Designing a minibinder against a Bacteroidota phospholipid-binding protein

A surface made mostly of loops poses a mixed chemical problem. At this site on a PBP-family phospholipid-binding protein from Bacteroidota, aromatic rings and prolines lie among charged side chains and exposed backbone. A binder has to cover the oily parts without leaving polar groups stranded away from water.

Target sequence: MPFFIFESMKNFKVTSTSLESQMSNRQVFNDFGLSGDNLSPELSLTGVPEGTGSFVIICHDADAPTPSGWWHWCAFNIPATCLEIEEGGTNLPNTVVETKNDFGSYGYGGACPPPGHGDHAYTFTVYAIKEAHLDLDKDTTPAMVMFMIKDSVLAKASLVSYFGR

Starting binder, 91 residues: QKNDRKKKMKEFFRLFRKKMEEKFEKFMEELAEEGGSDEDLEELEADFEWLLNMMMLRMKNAMSDDPVDDEEVFEHFSKKGDRLFREFFFR

Computed backbone of the complex, before any changes:
Amino acid sequence: MPFFIFESMKNFKVTSTSLESQMSNRQVFNDFGLSGDNLSPELSLTGVPEGTGSFVIICHDADAPTPSGWWHWCAFNIPATCLEIEEGGTNLPNTVVETKNDFGSYGYGGACPPPGHGDHAYTFTVYAIKEAHLDLDKDTTPAMVMFMIKDSVLAKASLVSYFGR
Amino acid sequence: QKNDRKKKMKEFFRLFRKKMEEKFEKFMEELAEEGGSDEDLEELEADFEWLLNMMMLRMKNAMSDDPVDDEEVFEHFSKKGDRLFREFFFR
């Protein structure tokens, strides 16, 4: 009986010491009645596909009341050798580009759901892409970054953390 | 040597908030006359306050970028606020 040969013997995975199902105050926004620390989570990567040139990180809240949800974080040109990203992004090399998030700041903006909405799902996704360098700048929107890499993705992995007020 | 830029920025924020609040107030009055439920109206108020806070924060951050023309930023967000208001509350 023939069997499928599964070419995913190395599974791309993301783990985090910062993220649990219930988001800690460290990843929550620091205004509009919230006193979080506004720190991006620690992320650790395993099972990186052969041919990976760089990583892209996205945090998105699709439960936000805006038509495109809320883009909390977009970072690209993360070297393929960078398998651990420290909380707050403190170890990211200068080649990494962080775009504007939907708060209008560069980098990570923490969870800030409308009061009374209950929990929103905050999805952190890491894309392993074949390019070592994207010739895009920090004013490229997260949506445009995603469009530009759509045919370049070798694997992706996600974590979901929940927060509400 | 006054902080004239800071004073102008505060005025831009005041005008933006006033404009958006007036639009929302009229919308809510019309919706209440049409028999909207109290729960629906409360959710719309929370969503509006959230949207207003986000738009004002985005405008503040854009005015902190270098180089910028604060009046051009204000005009941009004034138009964007009108469009987003229509998209969120009339759909």

The binder approaches mainly with its second helix. Its Trp50, Asn53, Met54 and Leu57 meet the target's nonpolar groups, while Asp47, Arg58, Asn61 and the loop residue Asp65 make polar contacts. Every structure and outcome here comes from computer prediction, not from an experiment. Each trial makes substitutions in the best design so far, called the template, and is compared with it.

1. What happens with E43V/D47A, which removes two acids from helix 2? Predicted binding is weaker. The binder's Asp47 hydrogen-bonds to the target's His117, whereas Ala47 only rests against the target's Pro65. Val43 packs on His117 and makes a backbone hydrogen bond to it, where Glu43 hardly reached. These gains may not repay the lost aspartate bond, though the two substitutions cannot be separated.

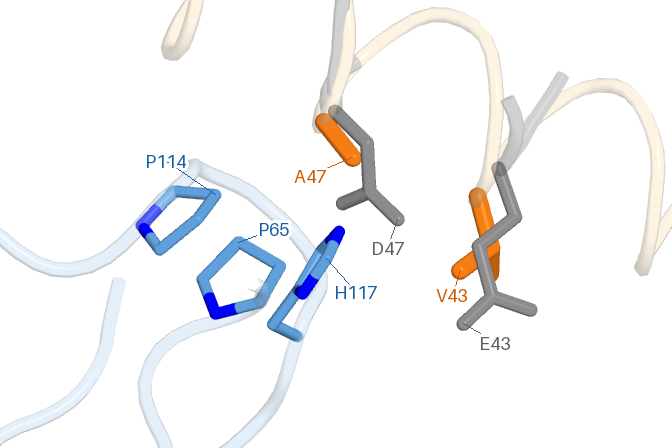
D47A and E43V near the target's Pro65, Pro114 and His117, with old side chains in gray, new ones in orange and target residues in blue. These views use one predicted model apiece and draw its polar contacts as dashes; only those that persist from model to model count as bonds in the text.

2. Can helix 2 take the rings introduced by M54W/N61H? The variant ranks far worse, and no reliable complex is predicted. In the template, Met54 fits against the target's Phe32, Trp70 and Phe103. The binder's Asn61 lies on Gly104 and hydrogen-bonds to Ser105 and the Phe103 backbone. A rigid indole may not fit where a flexible methionine does, and histidine may miss asparagine's partners, but there is no dependable structure to check either idea against.

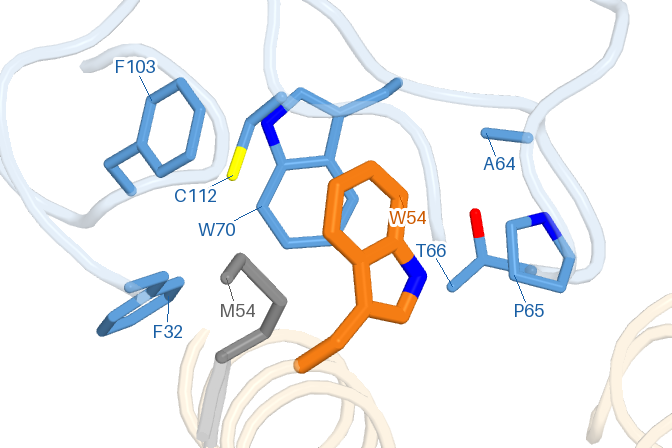
M54W with the target's Phe32, Ala64, Pro65, Thr66, Trp70, Phe103 and Cys112.

3. How do the smaller side chains of W50M/M54V fare? They are predicted to be very harmful, again leaving the binder's placement uncertain. The binder's Trp50 normally touches the target's Pro65, Thr66, Trp70 and Pro114 and hydrogen-bonds to the backbone of Cys112. Methionine has neither the broad face nor the ring NH for that job, and valine lacks the reach of Met54. Staying hydrophobic is apparently not enough for this pair.

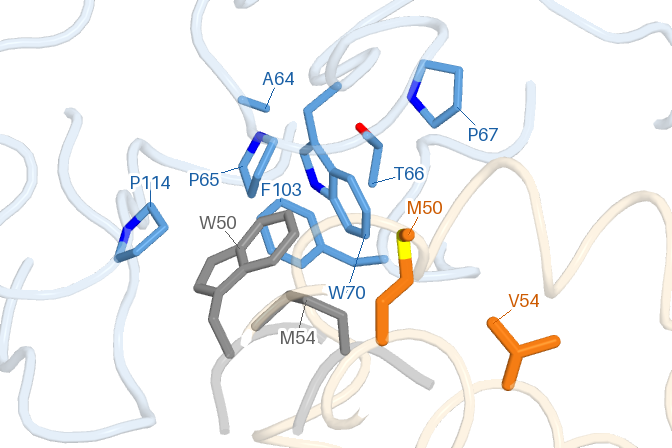
W50M and M54V, laid onto the template's pose, with the target's Ala64, Pro65, Thr66, Pro67, Trp70, Phe103 and Pro114.

4. What does D47N/L57W do to helix 2? This design is predicted to bind worse. Asn47 keeps the hydrogen bond to the target's His117 and adds packing on Pro65. Trp57 keeps leucine's partners, the target's Phe29, Phe32 and Phe103, and also reaches Asp31. The contacts do not explain the decline, though a bulky ring beside a carboxylate, or the lost charge at binder position 47, might contribute.

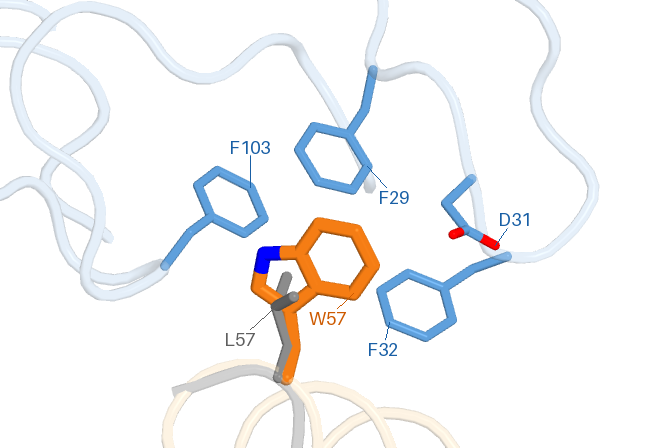
L57W with the target's Phe29, Asp31, Phe32 and Phe103.

5. What follows from N53I/L57Y/F88T, which spans helices 2 and 3? Predicted binding is much weaker. Ile53 packs on the target's Phe32 just as Asn53 does, but Tyr57 loses leucine's contact with Phe103. Thr88, like Phe88, only grazes the target's loop around Pro65, and the target's Thr66 exchanges the binder's Trp50 for Leu84. A poorer fit among the phenylalanines is one plausible cause.

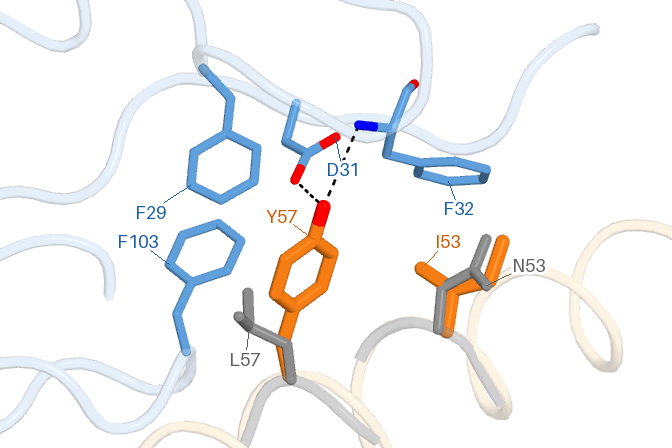
L57Y and N53I with the target's Phe29, Asp31, Phe32 and Phe103.

6. Does shifting the charge of helix 2 with N53D/R58Q matter? The variant ranks better and becomes the template. Asp53 still lies against the target's Phe32. Gln58 retains arginine's hydrogen bond to the Asp102 backbone and its packing on Phe103, but gives up the salt bridge and packing with Asp102. The binder's Trp50 also slips off Thr66. No new contact accounts for the gain, but the salt bridge is evidently dispensable here, perhaps because water competes well for exposed charges.

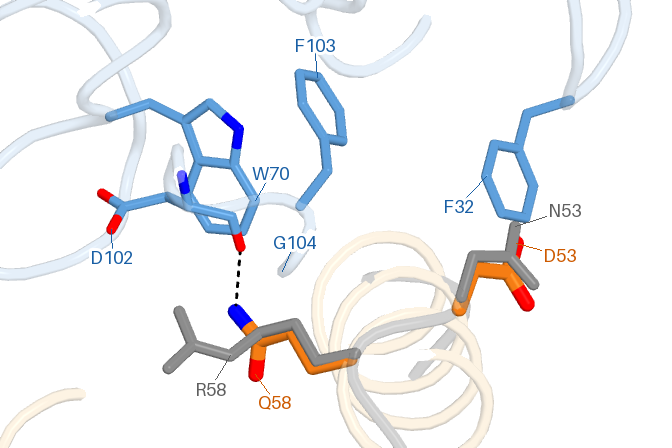
R58Q and N53D with the target's Phe32, Trp70, Asp102, Phe103 and Gly104.

7. What about replacing two glutamates at the edge of the site, with E43L/E87T? The ranking is about the same, so the template stays. Leu43 brushes the target's Gly116 instead of His117. Thr87, on helix 3, packs on Pro67, which Glu87 scarcely meets, and the binder's Trp50 regains Thr66. Small additions at the rim need not register in the prediction.

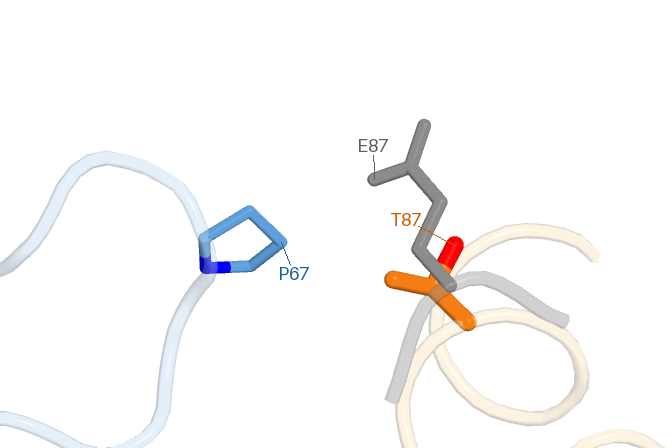
E87T beside the target's Pro67.

8. How does the design respond to L52K/G81A/F88I, in helices 2 and 3? It is predicted to bind better, and all three substitutions join the template. The binder's Phe88 packs only on the target's Pro65, whereas Ile88 covers Thr66 too. Trp50 returns to Thr66, and Glu87 settles on Pro67. Binder positions 52 and 81 have no lasting target contact before or after. Isoleucine may fit this loop more snugly, but alanine also favors a helix more than glycine does, and lysine suits solvent, so the credit cannot be assigned.

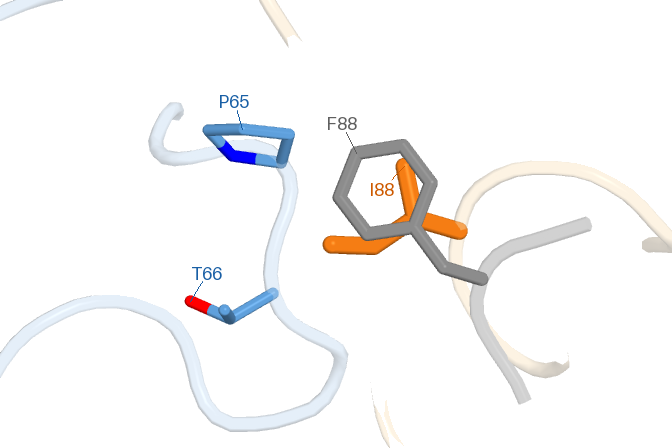
F88I beside the target's Pro65 and Thr66.

9. Does D65E/D69N, in the loop after helix 2, make a difference? It is predicted to be harmless but no help, and is not carried forward. Glu65 keeps aspartate's salt bridge with the target's Lys100 and adds a hydrogen bond to Tyr106. Binder position 69 stays clear of the target either way. The extra bond may be offset by the cost of ordering a longer side chain.

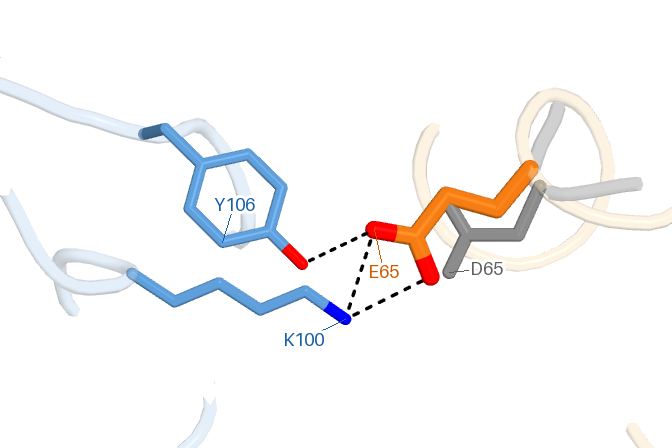
D65E with the target's Lys100 and Tyr106.

10. What comes of the larger side chains in E43Y/L57Y/I88R? The design ranks worse. Tyr43 gains packing and a hydrogen bond with the target's His117, and this time Tyr57 touches Phe29, Phe32 and Phe103, as leucine does. Arg88, however, abandons Pro65 and Thr66, and the binder's Glu87 leaves Pro67. Loss of the helix 3 contacts is a reasonable explanation, though Tyr57 may share the blame.

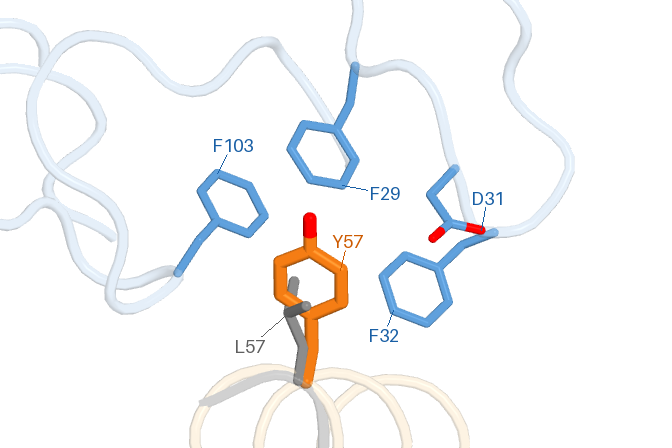
L57Y with the target's Phe29, Asp31, Phe32 and Phe103.

11. What is the effect of F12L/E45R, in helices 1 and 2? Predicted binding is essentially unchanged, and the template stands. Neither binder position holds a steady contact with the target before or after, which probably explains why a lost ring and a reversed charge are tolerated.

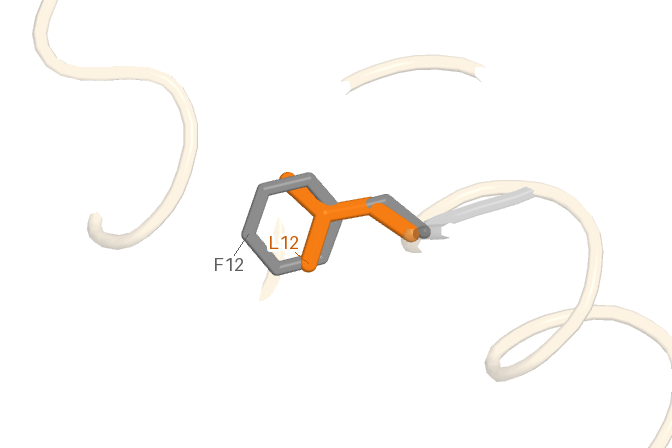
F12L, with no target residue near enough to be drawn.

12. Where does D53S/L57E/Q58D, which makes helix 2 more acidic, lead? It is predicted to bind far worse. Ser53 stays on the target's Phe32. Glu57 still touches Phe29, Phe32 and Phe103, but brings a negative charge into this oily patch, close to the target's Asp31. Asp58 stays on Phe103 and swaps glutamine's bond to the Asp102 backbone for a backbone-to-backbone bond with Phe103. The binder's Asn61 now merely packs on Ser105, without its hydrogen bond. Charge burial and repulsion probably contribute to the drop.

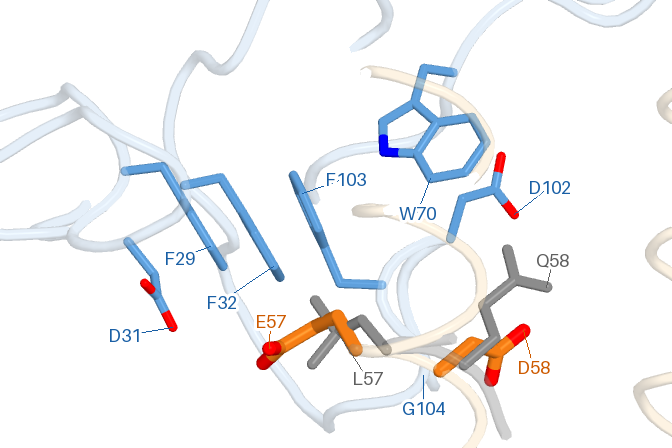
L57E and Q58D with the target's Phe29, Asp31, Phe32, Trp70, Asp102, Phe103 and Gly104.

13. How does A46Y/L57V/I88L, which reshapes three nonpolar side chains, turn out? Predicted binding weakens sharply. Tyr46 packs on the target's Pro115 and Gly116, where alanine only skims that loop. But the shorter Val57 no longer reaches Phe29, Leu88 loses Thr66 and nearly lets go of Pro65, and the binder's Asn61 loses its bond to Ser105. New packing at the edge seems unable to offset loosening elsewhere.

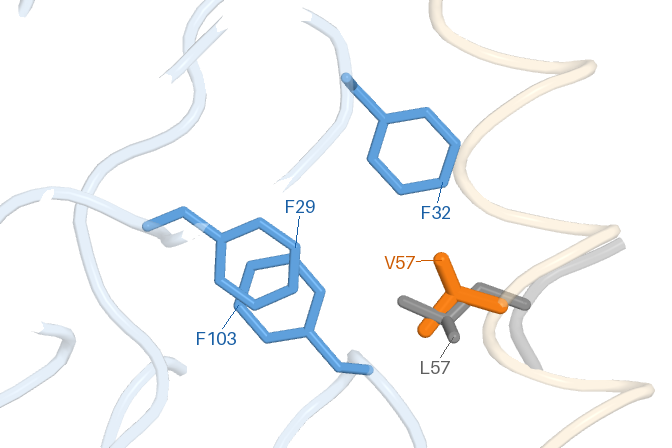
L57V with the target's Phe29, Phe32 and Phe103.

14. What does W50Y/Q58W/E87S bring to helices 2 and 3? It ranks far worse, with no trustworthy binding arrangement. Tyrosine is aromatic, but may not reproduce Trp50's fit among the target's prolines or its bond to the Cys112 backbone. Trp58 replaces the amide that bonds to the Asp102 backbone, and Ser87 shortens the side chain that rests on Pro67. Any of these could be responsible.

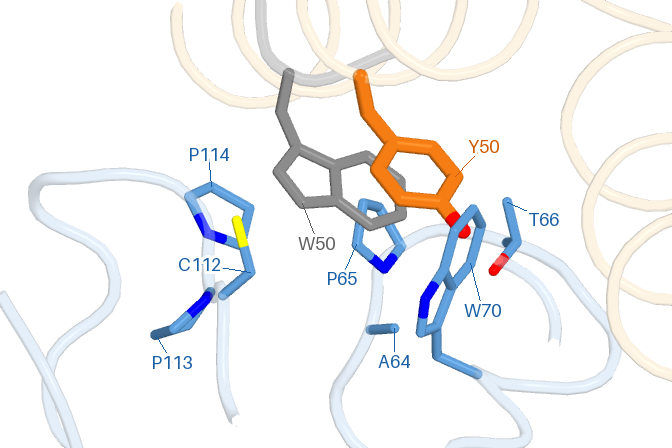
W50Y, laid onto the template's pose, with the target's Ala64, Pro65, Thr66, Trp70, Cys112, Pro113 and Pro114.

15. What happens when L15K/M54Q puts polar side chains in helices 1 and 2? The pair is predicted to be harmful. Gln54 keeps methionine's contacts with the target's Trp70 and Phe103 but loses Phe32. Although similar in length, an amide probably suits these aromatic surroundings less than a thioether does. Binder position 15 makes no steady target contact with either residue, but lysine there could disturb the binder's own fold.

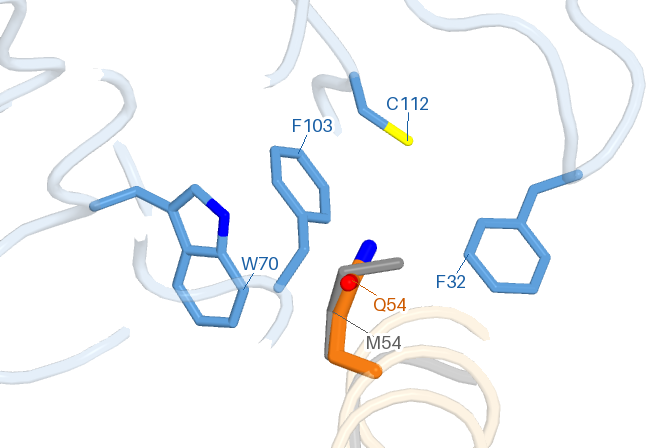
M54Q with the target's Phe32, Trp70, Phe103 and Cys112.

The best design overall is the template from trial 8, carrying L52K/N53D/R58Q/G81A/F88I. It ranks far better than the starting binder, and its interface is predicted with confidence.

Final sequence: QKNDRKKKMKEFFRLFRKKMEEKFEKFMEELAEEGGSDEDLEELEADFEWLKDMMMLQMKNAMSDDPVDDEEVFEHFSKKADRLFREIFFR

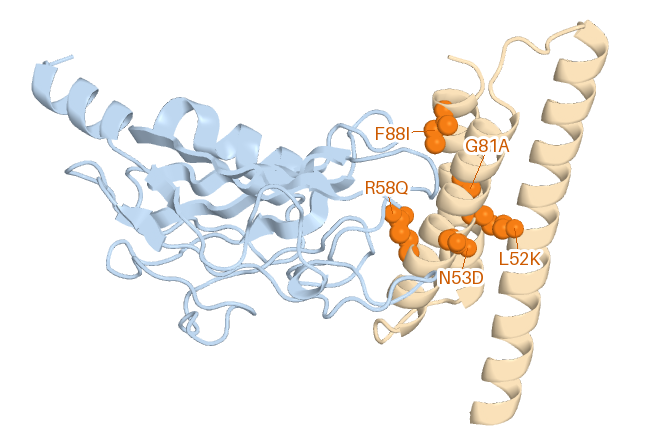
The whole final complex, with the target in pale blue, the binder in pale orange and side chains that differ from the start as orange spheres.

What does this target want from a binder? The predictions favor a closely fitted nonpolar center on helix 2: Trp50 against the target's Pro65, Thr66, Trp70 and Pro114, with a bond to the Cys112 backbone; flexible Met54 among Phe32, Trp70 and Phe103; and Leu57 across Phe29, Phe32 and Phe103. Every variant that alters one of these three binder residues ranks worse, although each carries other substitutions too.

Around that center, the predictions favor polar side chains on the binder: Asp47 bonded to the target's His117, Asp53 beside Phe32, neutral Gln58 bonded to the Asp102 backbone, Asn61 bonded to Ser105 and the Phe103 backbone, and either acid at position 65 for Lys100. On helix 3, the preferred design sets Ile88 on the target's Pro65 and Thr66, with Glu87 on Pro67. The predictions argue against resizing the central side chains, making position 54 polar, placing an acid at position 57 near the target's Asp31, or trading central fit for extra contacts at the rim.